Q: Which surface of the target does this binder cover?

A: The target is ureidoglycolate lyase (DAL3) from Saccharomyces cerevisiae. The binder, an antibody Fv, covers a highly charged loop, the short helix after it and a neighbouring patch. All structures and binding outcomes here are computed predictions, and none comes from an assay.

Q: The target sequence is: MVTVVAETLTKESFEEYGTIISPDEEISRMQNLEKGANQGTAIKLLQVSQVENKSTSKVPNWNLFRCFPQPHLNRVFTQGSNQAISHSIKVLEKHPCSTQTFVPMGRTSAEVAYLVVVAKEIGNKPDLSTLRAFTCLGNQAVTYGLGTWHAPMIVLGKEEHLDFSVLIYESLDPDRPEKDCVEEHYSDGDVCIII

The starting heavy and light chains are: VH: QVQLVQSGAEVKKPGATVKISCKVSGYTFTDYYMHWVQQAPGKGLEWMGRINPNDGGTRYDPKFQGRVTITADTSTDTAYMELSSLRSEDTAVYYCARDRGTKYGHAFDIWGQGTLVTVSS VL: DIVMTQSPDSLAVSLGERATINCKSSQSVLYEINNKNYLAWYQQKPGQPPKLLIYWASTKESGVPDRFSGSGSGTDFTLTISSLQAEDVAVYYCQQYWNGWTFGQGTKLEQL

Backbone model:
Amino acid sequence: MVTVVAETLTKESFEEYGTIISPDEEISRMQNLEKGANQGTAIKLLQVSQVENKSTSKVPNWNLFRCFPQPHLNRVFTQGSNQAISHSIKVLEKHPCSTQTFVPMGRTSAEVAYLVVVAKEIGNKPDLSTLRAFTCLGNQAVTYGLGTWHAPMIVLGKEEHLDFSVLIYESLDPDRPEKDCVEEHYSDGDVCIII
Amino acid sequence: QVQLVQSGAEVKKPGATVKISCKVSGYTFTDYYMHWVQQAPGKGLEWMGRINPNDGGTRYDPKFQGRVTITADTSTDTAYMELSSLRSEDTAVYYCARDRGTKYGHAFDIWGQGTLVTVSS
Amino acid sequence: DIVMTQSPDSLAVSLGERATINCKSSQSVLYEINNKNYLAWYQQKPGQPPKLLIYWASTKESGVPDRFSGSGSGTDFTLTISSLQAEDVAVYYCQQYWNGWTFGQGTKLEQL
């Protein structure tokens, strides 16, 4: 039985599991807001997230995920709320040969839009002592590090769905799905997130 | 009893098409891939292709791509291999073989008895 | 494509003696994540279909006699028959299933 309380997603809090694209965080840390890109209409921030490829594929895939909230998650959430909702995790997965970047589409920077659940590895399985969960705003993207264990994407909020653009290197060998994804399964109540 | 029973021997002329059946019994046909393997007289085994009977998805060896068609009929639990534009080099025994799936490493655990196809002018 | 090369092409061994057949792949068939080698061995007697002996390089199929064993990792694999029996006279094939499916050319095992 492992229970973890969801935290606010930040660059520092996620650092051991991967990288994030967090525009407001990045901009707030800048001392000079120069609009030096796009003919003076943009601020360009370089190398905000890193992708890695250990697969045999040289070309990444952009996949589209349309994700739906479960009924108990189809409600408004706020960062740091005391009105806790319990959510059971039934599977953690990893992509042993690629990072995986999820970029949400269709939610605002004011909305808590999704939940990421991650763990580090011990003995080729999730190390549940490192299990953490993060509430993510609609303008934040996550890149799971190479081999980071994570739950399938969990949508929060009152909208019917949340779409993600997903960048990953995949072999797409239907005969050997373990090349792209490894799973660990849990019974109801064994791994829980309080949101 | 798990069985893979193939159709009988065939004699064909060059340029013809042959279609061999492989009837399954003793397990759920849609749960396992079916493979086809060619063995020319006195020669080794050559993988031709496979089908997933659950969704009809196929994959072929480049050597046979364009001439081989593998199909499955889930109403009769029967797989088929069709080889077109036959040449004398296609004279061989053709086997169907079941693979065990990812958990047991896609090795071929059950084989049909083989079907001899002779291509002669 | 992964090419599988067996050696020797043929081998003659006296009854009760050890037989060793080698198989080399042009690329590694070891998936380091699950620590498994995607390699199988088959026995084929005259007029019969092949019979699975070993999968995962070293795991014996049910019903296979204890005298058969598989070893090796990565690109180099060995099938060993510790004490040859008359019924072991056959052609032996290795097969990789890491990327597609490819058989070795076969090794004919004969009784001296």

With each chain numbered sequentially, where do they meet?

A: Target D175 forms salt bridges with heavy R50 and R59, while heavy Y33 and light W101 lie against it. The backbone of light CDR3 hydrogen-bonds to target R176 and K179, and light Y31 and Y38 hold target E178.

Q: In the first round, is heavy H106W a stronger or weaker binder than the parent sequence, meaning the best design so far?

A: Weaker, by prediction. Heavy H106, in CDR3, hydrogen-bonds to the backbone of target D175. With tryptophan there is no reliable pose, so excess bulk is only a possible explanation. The histidine stays.

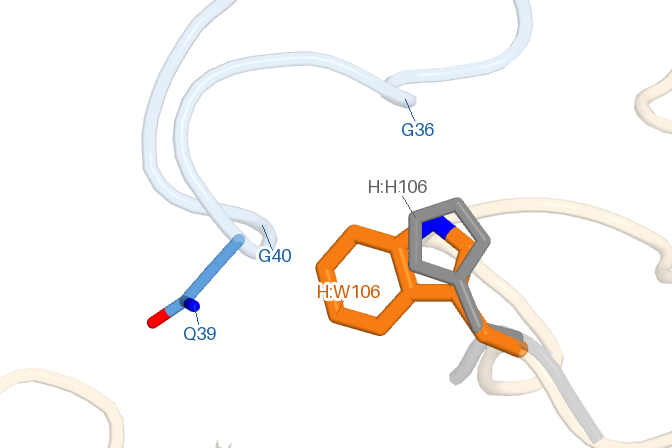
Heavy H106W near target G36, Q39 and G40, with the old binder laid onto the new pose, the old side chain gray, the new one orange and target residues blue. Dashes in these pictures mark polar contacts in a single prediction; a bond that most other predictions lack is treated as absent in the text.

Q: Does heavy H106N help or harm binding?

A: Neither, really: predicted binding is about the same. The shorter asparagine makes no lasting contact with the target. Heavy Y33 also loses its packing on target D175, light Y31 its packing on target K179, and light W98 its backbone bond to target R176. The contacts do not explain why these losses cost so little. The parent sequence is unchanged.

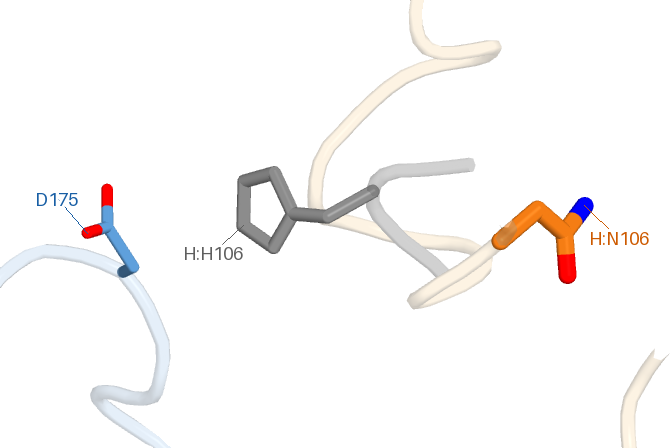
Heavy H106N with target D175.

Q: What does light G100D do to the interaction?

A: It loosens the modelled interaction and is dropped. Light G100, in CDR3, bonds through its backbone to target R176, whereas the aspartate cannot be placed with confidence. An added negative charge may sit poorly near target D173 and D175.

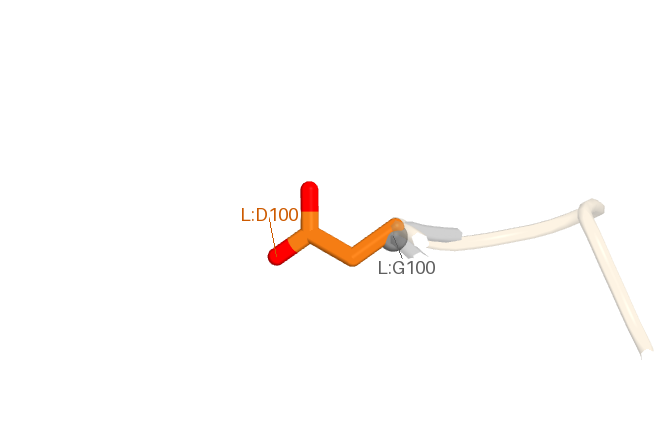
Light G100D, with the old binder laid onto the new pose and no target residue near enough to draw.

Q: Does heavy H106Y + light G100V make a better or a worse binder?

A: A better one, as predicted, and it becomes the parent sequence. Heavy Y106 keeps the bond to the backbone of target D175, lies against target R176 and E178, and hydrogen-bonds to the latter. Light V100 keeps the backbone bond to target R176. Elsewhere, heavy Y33 stops packing on target D175, and light W98 loses its backbone bond to target R176. The tyrosine's ring and hydroxyl offer a plausible reason for the gain, but neither substitution is tested alone.

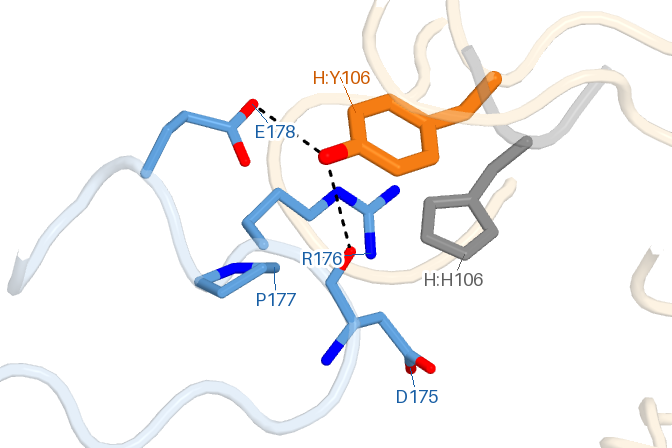
Heavy H106Y with target D175, R176, P177 and E178.

Q: Is light Y31Q + light V100G stronger or weaker than this parent sequence?

A: It is predicted to be far weaker and is set aside. In the parent sequence, light Y31 in CDR1 rests against target C97, E178 and K179 and bonds to the E178 backbone, while light V100 bonds to target R176. Neither replacement has a dependable position. Glutamine lacks the broad ring, and glycine may make its loop too flexible, so either could be responsible.

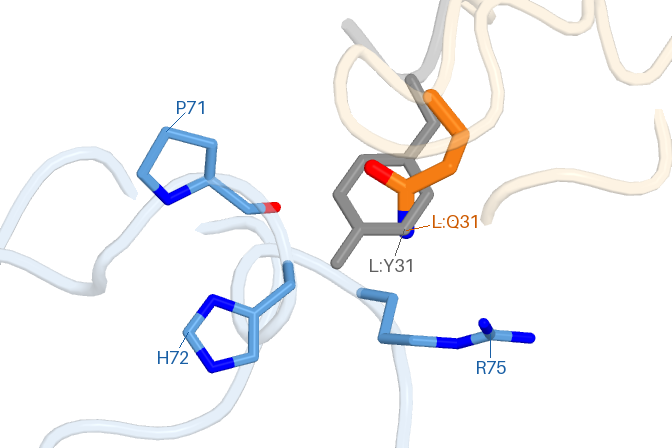
Light Y31Q near target P71, H72 and R75, with the old binder laid onto the new pose.

Q: Tell me plainly whether light W101E helps or harms.

A: It harms predicted binding greatly, so the tryptophan stays. Light W101, in CDR3, lies against target D175 and R176, and the glutamate variant has no trustworthy pose. Removing a large ring and bringing an acid close to target D175 probably both count against it.

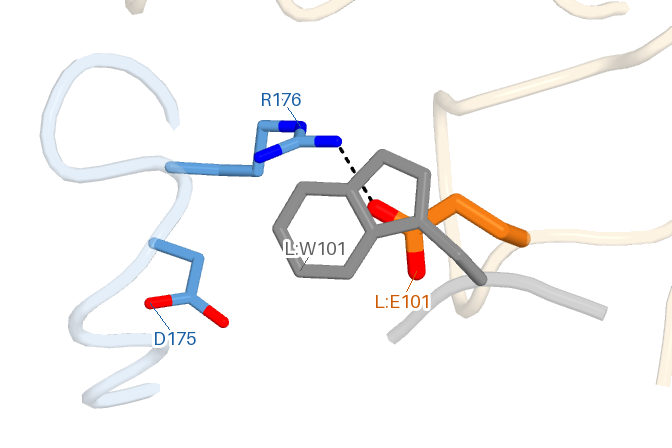
Light W101E with target D175 and R176.

Q: What does heavy R50K + light V100G do to the interaction?

A: It loosens the computed interaction sharply and is not kept. Heavy R50, in CDR2, forms a salt bridge with target D175, and light V100 bonds to target R176, but the variant's contacts are uncertain. Lysine keeps the charge without arginine's reach or flat hydrogen-bonding group. That may matter, although the loss of valine could also explain the result.

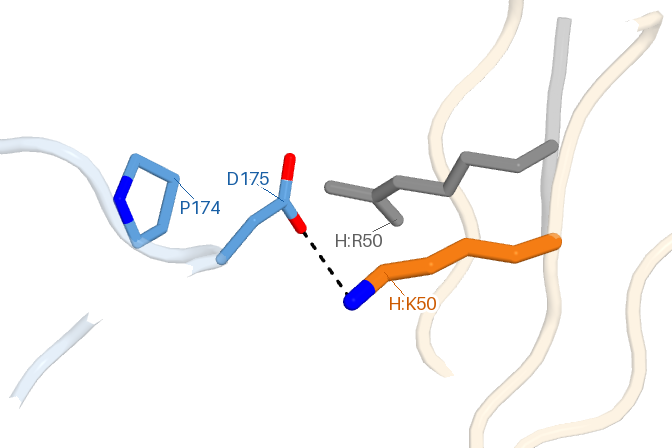
Heavy R50K with target P174 and D175.

Q: Is the binder better or worse with heavy T102W + light W101E?

A: Worse, according to the prediction, and the parent sequence stands. Heavy T102, in CDR3, only grazes target E178, while light W101 covers target D175 and R176. Neither new residue is reliably placed. Since light W101E is damaging alone, it is the likely cause, and the effect of heavy T102W remains unclear.

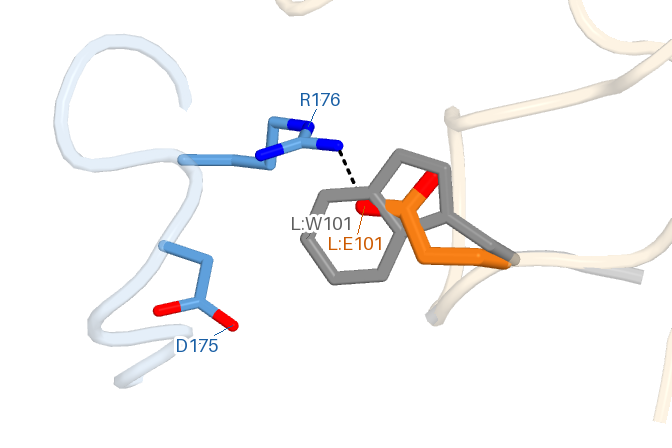
Light W101E beside target D175 and R176.

Q: Is heavy R59Q + light V100G a stronger or weaker binder?

A: Far weaker in the prediction, so it is dropped. Heavy R59, in CDR2, forms salt bridges with target D173 and D175, despite lying near the positive target R176. Neutral glutamine cannot supply that attraction. However, no dependable pose shows what it does, or whether light G100 keeps the backbone bond. Every variant carrying light V100G fares much worse, so that shared substitution may bear some of the blame.

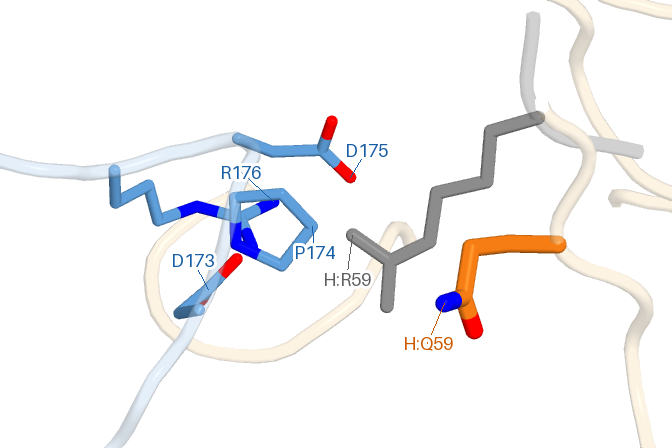
Heavy R59Q with target D173, P174, D175 and R176.

Q: Does heavy T102Y + light N99D help or harm?

A: It helps predicted binding, and both substitutions enter the parent sequence. Heavy Y102 rests against target E178, which threonine hardly reaches, and heavy Y33 regains its packing on target D175. Light N99, in CDR3, only brushes target D173 and R176, and the aspartate puts a like charge near that D173. This looks unfavourable, so the tyrosine may supply the gain, but the pair is never separated.

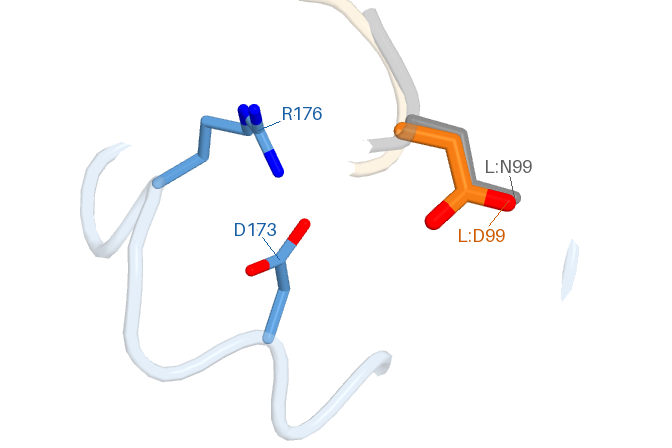
Light N99D with target D173 and R176.

Q: Say what light I33D does to the interaction.

A: It tightens the modelled interaction greatly and is carried forward. Light I33, in CDR1, contacts only target P96. Aspartate keeps that contact and adds a salt bridge to target K94, which apparently outweighs having the acidic target E121 nearby.

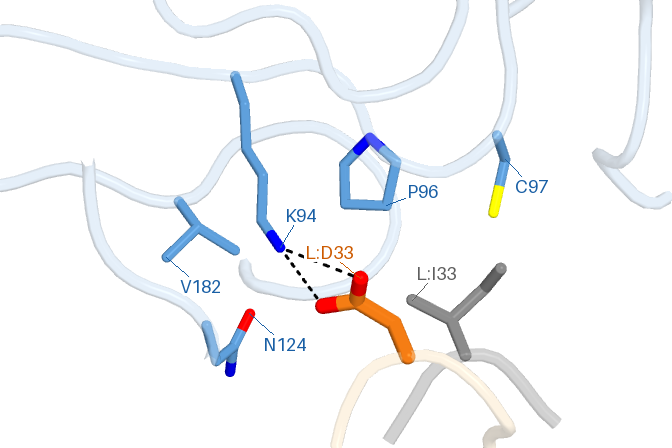
Light I33D with target K94, P96, C97, N124 and V182.

Q: Does light Y31F + light D33I give a better or a worse binder?

A: A far worse one, by prediction, and neither substitution stays. Isoleucine still touches target P96 but gives up the salt bridge to target K94. Phenylalanine lies against target P96, C97, E178 and K179 but loses tyrosine's bond to the E178 backbone. Light Y38 also loses its packing on target E178, and light V100 its bond to target R176, while heavy Y106 recovers a bond to the target D175 backbone that the parent sequence by now lacks. Given the previous round, losing the aspartate probably explains much of the fall, which leaves the hydroxyl's value unknown.

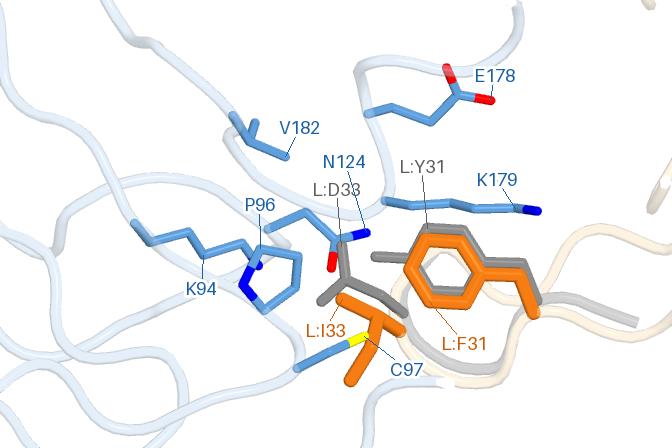
Light Y31F + light D33I with target K94, P96, C97, N124, E178, K179 and V182.

Q: Is heavy R50I + light W101Y stronger or weaker than the parent sequence?

A: It is expected to bind more weakly and is not kept. Heavy I50 touches target D175 but cannot form arginine's salt bridge. Light Y101 trades tryptophan's contact with target D175 for packing and a hydrogen bond with target R176. Heavy Y33 loses its hydrogen bond to target D175 and light Y38 its packing on target E178, although light D99 no longer sits close to target D173. Stripping partners from target D175 plausibly costs more than the new contacts return.

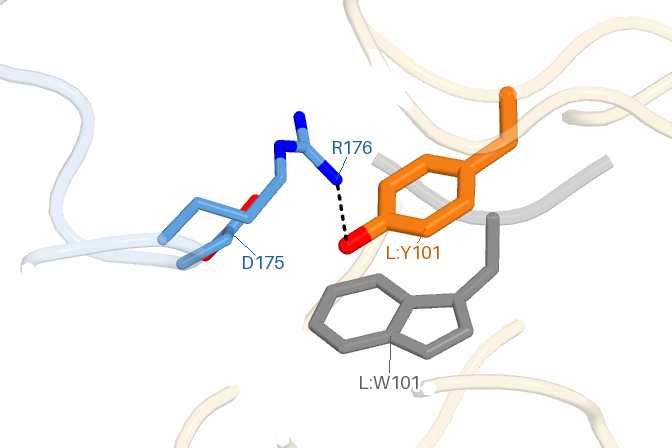
Light W101Y with target D175 and R176.

Q: Does heavy R59N + light W98Y help or harm?

A: It harms computed binding severely and is dropped. Heavy R59 pairs with target D173 and D175. Light W98, in CDR3, lies on target K179 and makes backbone bonds to target R176 and K179. The variant has no reliable pose, so the lost charge and the smaller ring are both only possible causes.

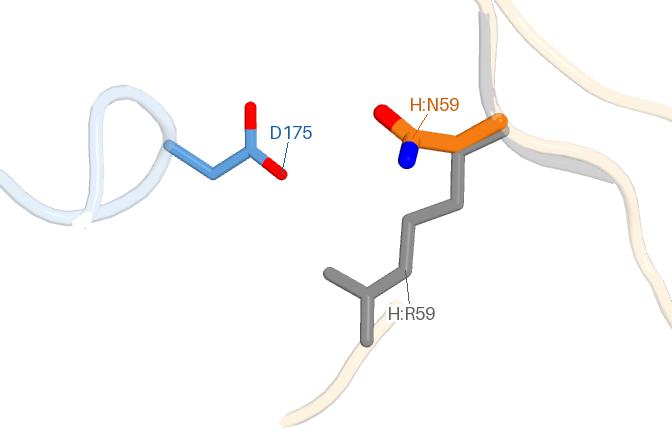
Heavy R59N near target D175, with the old binder laid onto the new pose.

Q: Which design ranks best overall?

A: The one carrying heavy T102Y + heavy H106Y + light I33D + light N99D + light G100V. It is predicted to bind far better than the start, with moderate confidence in the modelled interface.

Its sequence is: VH: QVQLVQSGAEVKKPGATVKISCKVSGYTFTDYYMHWVQQAPGKGLEWMGRINPNDGGTRYDPKFQGRVTITADTSTDTAYMELSSLRSEDTAVYYCARDRGYKYGYAFDIWGQGTLVTVSS VL: DIVMTQSPDSLAVSLGERATINCKSSQSVLYEDNNKNYLAWYQQKPGQPPKLLIYWASTKESGVPDRFSGSGSGTDFTLTISSLQAEDVAVYYCQQYWDVWTFGQGTKLEQL

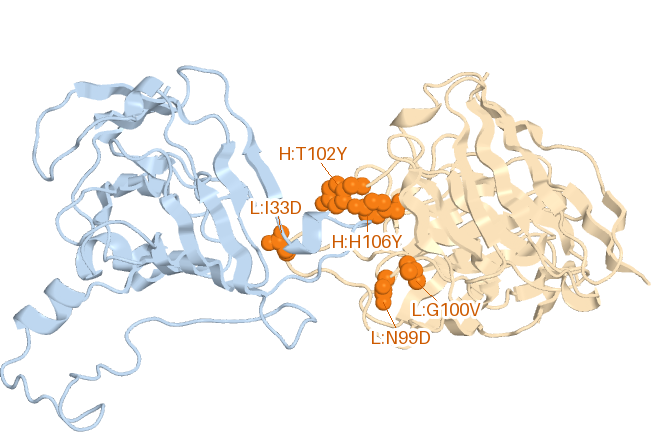
The whole final complex, with the target pale blue, the binder pale orange and side chains that differ from the start as orange spheres.

Q: What does this target want from a binder?

A: The predictions favour matched charges with aromatic packing around them. The clearest single gain is aspartate at light 33, facing target K94. Arginines at heavy 50 and 59 meet the target's acidic loop, with heavy Y33 and light W101 against target D175. Tyrosines at heavy 102 and 106 and light 31 and 38 surround target E178, while light W98 covers target K179 and the light CDR3 backbone holds target R176. Valine at light 100 and aspartate at light 99 belong to the favoured design, though their support, like that for several other positions, comes from paired substitutions.

The predictions disfavour tryptophan at heavy 106, aspartate at light 100 and glutamate at light 101. They also go against every tested combination that removes either heavy-chain arginine, replaces light Y31 or returns light 100 to glycine.